A phenylalanine on one of two strands flanking the binding site is the landmark of this target, the Calx-beta domain of human FRAS1-related extracellular matrix protein 2. The starting design, a 71-residue minibinder with three helices, laid its single strand between those two and paired with both. All structures and outcomes here were computed, and none was measured in an experiment.

Target sequence: QVTIVPDKDDEPIFYFGDVEYSVDESAGYVEVQVWRTGTDLSKSSSVTVRSRKTDPPSADAGTDYVGISRNLDFAPGVNMQPVRVVILDDLGQPALEGIEKFELVLR

Starting binder sequence: QRLSRREKALLALARGRKYYFVYAFADNALRLAKRIADRRGITDSDERYEVYKAVSREFIREARRLARRNQ

In silico complex, binder last:
Amino acid sequence: QVTIVPDKDDEPIFYFGDVEYSVDESAGYVEVQVWRTGTDLSKSSSVTVRSRKTDPPSADAGTDYVGISRNLDFAPGVNMQPVRVVILDDLGQPALEGIEKFELVLR
Amino acid sequence: QRLSRREKALLALARGRKYYFVYAFADNALRLAKRIADRRGITDSDERYEVYKAVSREFIREARRLARRNQ
């Protein structure tokens, strides 16, 4: 049995608002939430959000979506930021088997 | 009526549109899930992903509980 306990002596804990997101390409983007917690809200902090491909590969950055690698700054009093990843309407391949997958990572 | 993610995907495909799944990995939750799966002898990749999802959801709940205490 494992108890999940944030480390109060370290950096803030950053997490996404969900483990999965999904959208129809007509939405034009996917919006995710990045939260921080376990800190004094008067302190600033930051985290990097990156897109990456799945294994095995599926959606490609630059073709299917606009890849991101963003440093998110949380100013004092800020504990959540939305992040949008642009979904590209790639008319060159309107796929008949149109399930695409990619990942977002917080580090 | 609310549609499941799978049903939404099928509707998009029927209309000739792509449907995207985006998997969100927070490093802290991923590291913990790996330790748990390793200790439990779980080697199947699908089962390991289920461990990650369970841990991540628990981590999100616990982190939000702590954030509410600080308000």

The binder's strand made backbone hydrogen bonds to target V19, Y21 and V23 on one side, and to target E100, F102 (the landmark), L104 and L106 on the other.

The first variant combined Y20V and A26F, near opposite ends of that strand. Binder Y20 had packed against target E25, D64, I87, E100 and F102 and hydrogen-bonded to the D64 backbone, while A26 only grazed target F14, Y15, F16 and L106. The pair ranked higher and became the running best. V20 kept the strand pairing and the contacts with target I87 and F102, and F26 rested on target Y15. This comparison could not separate their contributions.

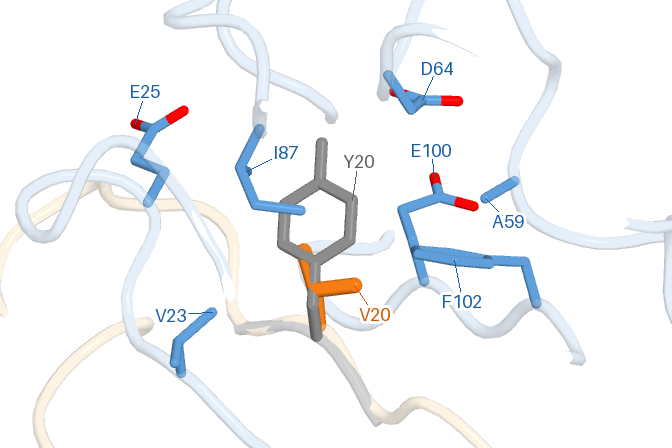
Y20V near target D64, I87 and F102, with the old side chain gray, the new one orange and target residues blue. The close-ups each come from a single predicted structure, whose polar contacts are dashed; some don't hold up in repeat predictions, and the text doesn't count them.

Y23N and A24M came next, in mid-strand. Binder Y23 had touched target E20, T54, K101 and E103, and A24 had sat against target F16 and V19. This variant came out behind in the prediction and was dropped. N23 held only its backbone bonds, while M24 reached further, to target E20, Y21, V32 and L104. Lost aromatic packing, crowding by methionine, or both could have been responsible.

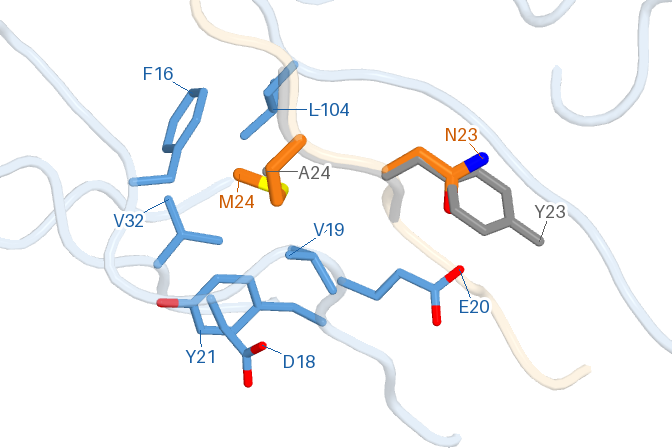
Y23N and A24M with target F16, V19, Y21, V32 and L104.

Another variant paired F21M in the strand with E58M in the third helix. Binder F21 had lain against target S22 and I99, and E58 against target V2. Together they were predicted to be neutral, and neither was kept. M21 touched target I99 and K101, and M58 touched target I4, so one set of modest contacts may simply have replaced another.

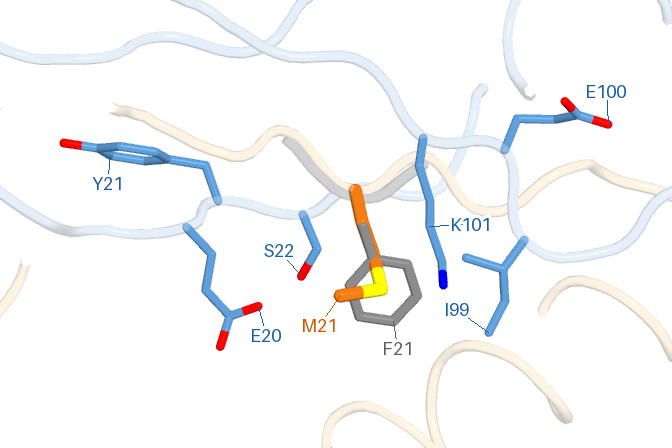
F21M with target S22, I99 and K101.

V20Y then put tyrosine back where the binder's valine had touched target I87 and F102. The ranking hardly moved, and valine stayed. Y20 recovered its wider contacts, including the hydrogen bond to the target D64 backbone. Since this variant differed from the start only by A26F, that substitution probably accounted for the earlier gain.

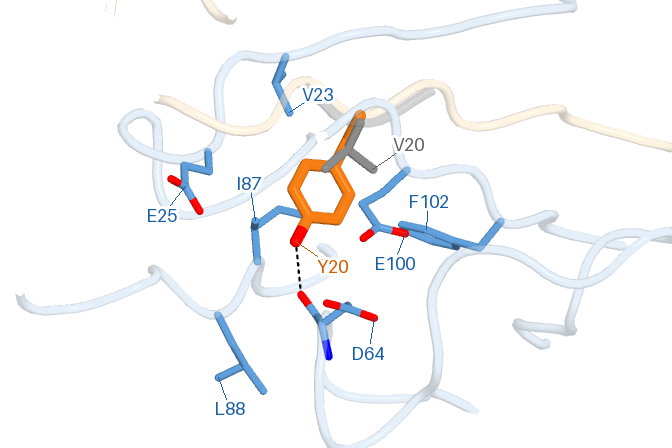
V20Y with target E25, D64, I87 and F102.

V22M changed a binder strand residue nestled among target V30, F102 and L104. It was predicted to be deleterious and was discarded. Methionine added target Y21 and V85 as neighbors, but binder F26 lost target Y15, and binder Y49 lost its hydrogen bond to target E20. A longer side chain may have shifted the strand, and methionine also lacks the beta branching that suits valine to a sheet.

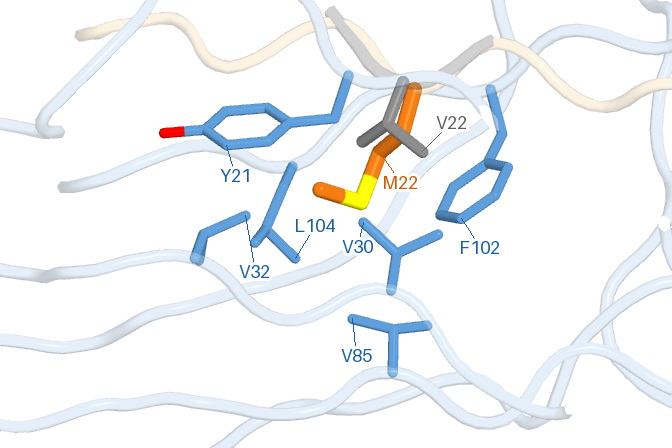
V22M among target Y21, V30, V85, F102 and L104.

At the strand's end, F26S replaced the binder ring that had rested on target Y15. The variant came out ahead in the prediction and became the running best. Serine hydrogen-bonded to the backbone of target F14, and nearby binder D27 gained contact with target V105. A small polar side chain apparently secured this end better than ring packing did, using a hydroxyl that the original alanine also lacked.

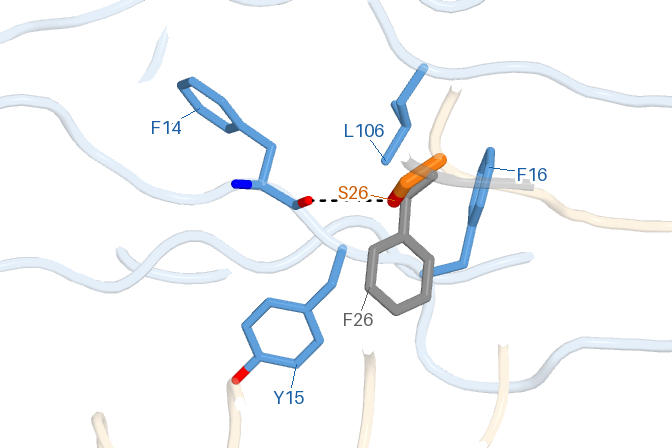
F26S beside target F14, Y15, F16 and L106.

In the first helix, R5S removed a binder arginine that had formed a salt bridge with target E20. It ranked slightly higher and was carried forward. Serine merely brushed target S22, so the contacts offered no clear explanation, although exposed salt bridges often repay little of the cost of immobilizing a long side chain.

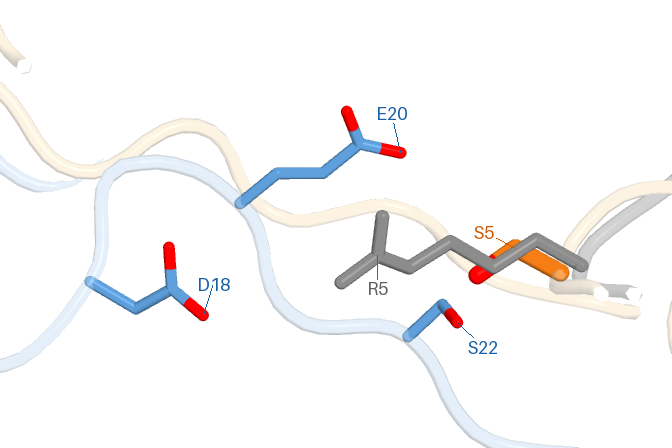
R5S near target D18, E20 and S22.

R17K altered the loop before the strand, where the binder's arginine had touched target E25 and formed a salt bridge with target D24. The prediction was essentially unchanged, and arginine remained. Lysine kept only the E25 contact, suggesting that the bridge was dispensable.

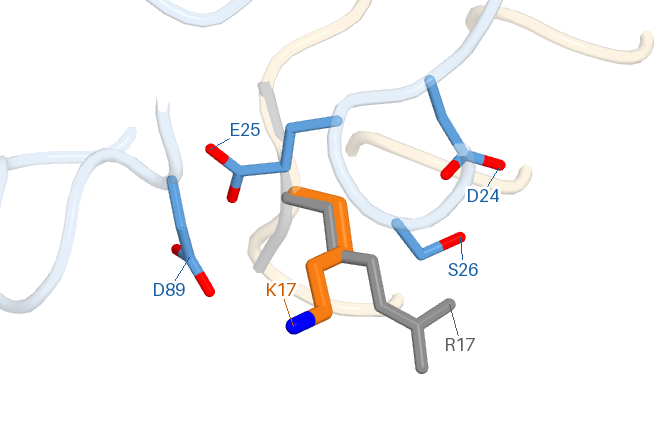
R17K beside target D24 and E25.

A12K lengthened a first-helix residue that had scarcely reached target D24. This substitution was predicted to be neutral and was set aside. The lysine found no lasting partner on the target, which probably explains why its charge added nothing.

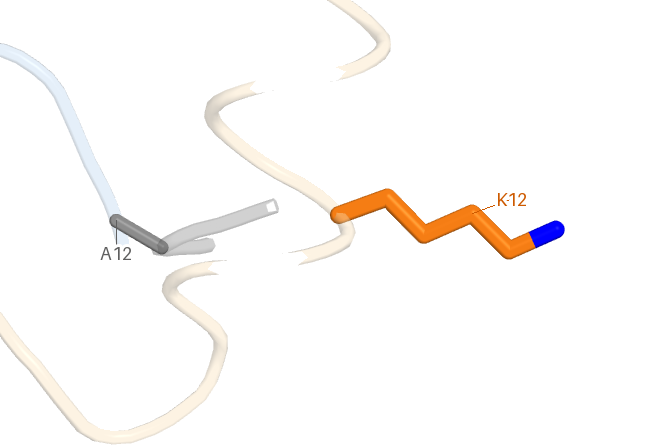
A12K, with the old binder laid onto the new pose and no target residue close enough to draw.

V20Y was next combined with F59Y in the third helix. Binder V20 had touched target I87 and F102, and F59 had covered target I13 and Y15. The variant ranked level with the running best and was not adopted. Y20 regained its broad contacts, while Y59 traded target Y15 for I4. Binder S26 lost its bond to target F14, so gains and losses may have cancelled.

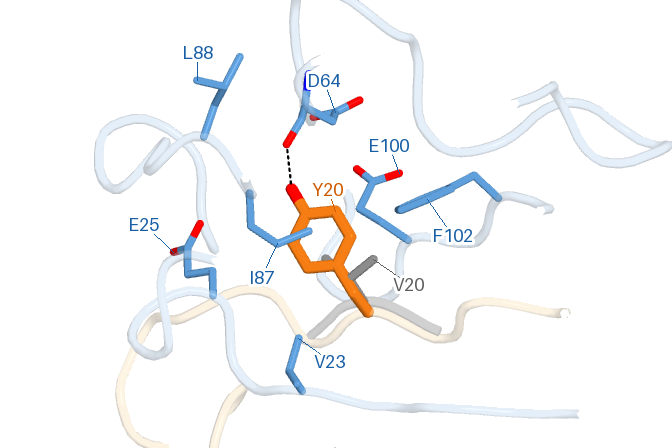
V20Y, made alongside F59Y, with target D64, I87 and F102.

R17K and V20Y were also made together, replacing the arginine at target D24 and E25 and the valine at target I87 and F102. This combination came out slightly ahead in the prediction and became the running best. K17 touched target E25, Y20 again bonded to the target D64 backbone, and binder L32 and V55 picked up target V2. Neither substitution had helped alone, so the small gain may have depended on their combination.

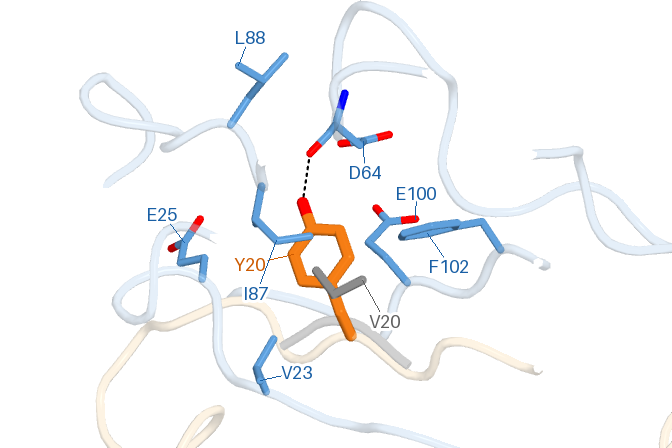
V20Y, made alongside R17K, with target E25, D64, E100 and F102.

L30Q changed a second-helix leucine that had made only glancing contact with target R52 and E103. It ranked far lower, and leucine was retained. Glutamine still grazed target R52, but binder F21, Y23 and S26 lost their contacts with target E20, T54 and F14, respectively. The leucine's own target contacts could not explain so large a drop. It may instead have supported the binder's fold, holding the strand in place.

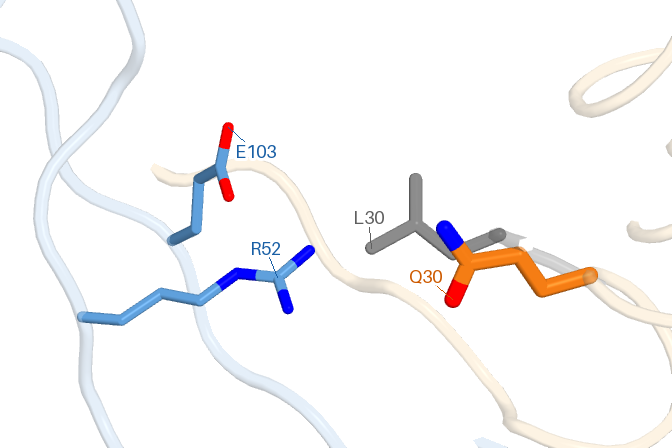
L30Q near target R52 and E103.

K17G and V22I followed. Binder K17 had leaned on target E25, and V22 on target V30, F102 and L104. The pair was predicted to be deleterious and went no further. Glycine hardly reached the target, while isoleucine kept valine's partners and added target Y21. A floppier loop could have been the cause, as could extra bulk at position 22, which would agree with V22M.

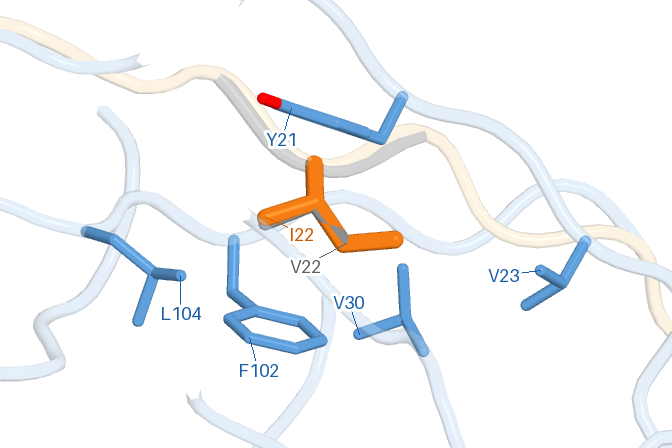
V22I, made alongside K17G, among target Y21, V30, F102 and L104.

Y19H exchanged rings at the start of the strand, where the binder's tyrosine had lain along target S22, V23 and D24 and hydrogen-bonded to S22. It came out even in the prediction, so tyrosine stayed. Histidine preserved those contacts and added hydrogen bonds to target D24 and the V23 backbone. These may have done little more than replace bonds to water.

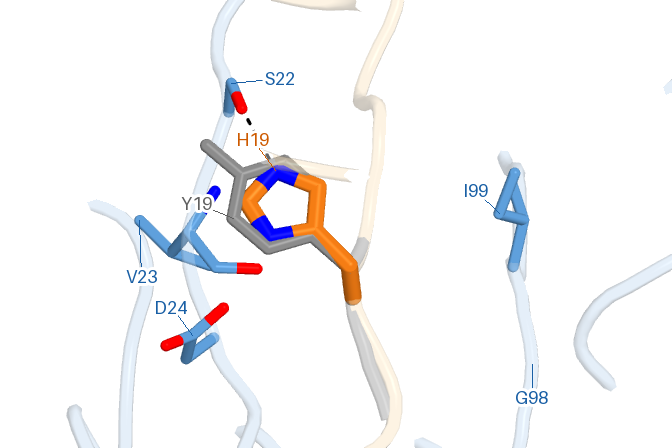
Y19H along target S22, V23 and D24.

K53I replaced a third-helix lysine that had touched target V19 and formed a salt bridge with target E20. The variant ranked about the same and was not kept. Isoleucine held on to V19 without the bridge, again suggesting that charge pairing with E20 contributed little.

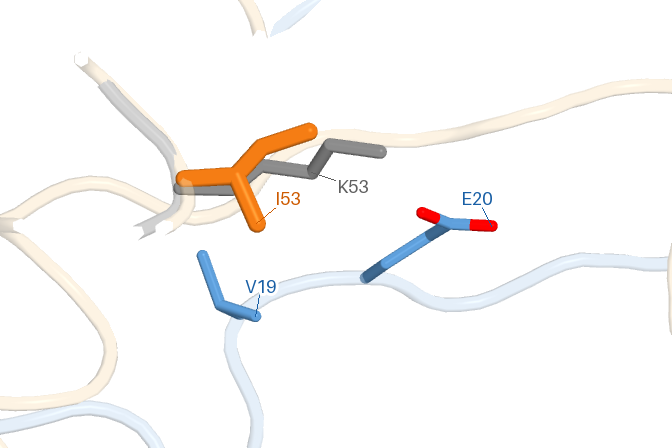
K53I beside target V19 and E20.

The best design overall was therefore the variant that introduced R17K with V20Y. It carried R5S, R17K and A26S relative to the start, with tyrosine restored at position 20. It ranked far higher than the starting design, and its interface was predicted with confidence.

Final binder sequence: QRLSSREKALLALARGKKYYFVYAFSDNALRLAKRIADRRGITDSDERYEVYKAVSREFIREARRLARRNQ

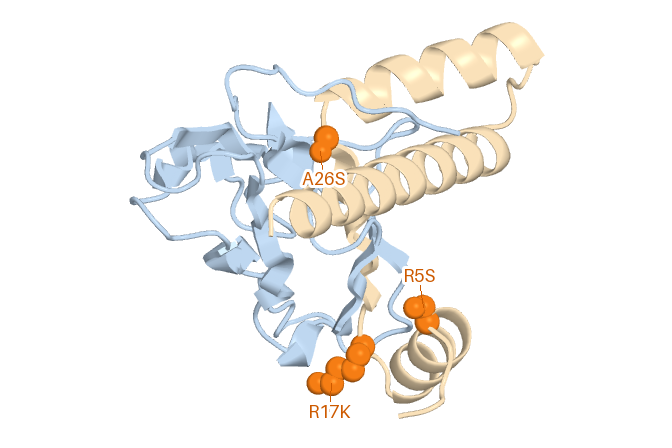
The final complex, with the target pale blue, the binder pale orange and the side chains changed by R5S, R17K and A26S as orange spheres.

For this target, the predictions favored a binder strand paired along both edges, with positions 18 to 27 carrying the core of the interface and the third helix covering target I4, I13, Y15 and V19. They preferred a compact valine at binder position 22, against target V30, F102 and L104, and a small hydrogen-bonding serine at 26. Tyrosine at 23 with alanine at 24 outranked the one alternative pair tried. Position 19 accepted tyrosine or histidine, and position 20 tyrosine or valine, while the salt bridges from 5, 17 and 53 appeared dispensable.

The predictions argued against enlarging binder position 22, even for extra contacts, and most strongly against a polar replacement for the leucine at 30, a residue that mattered despite hardly touching the target.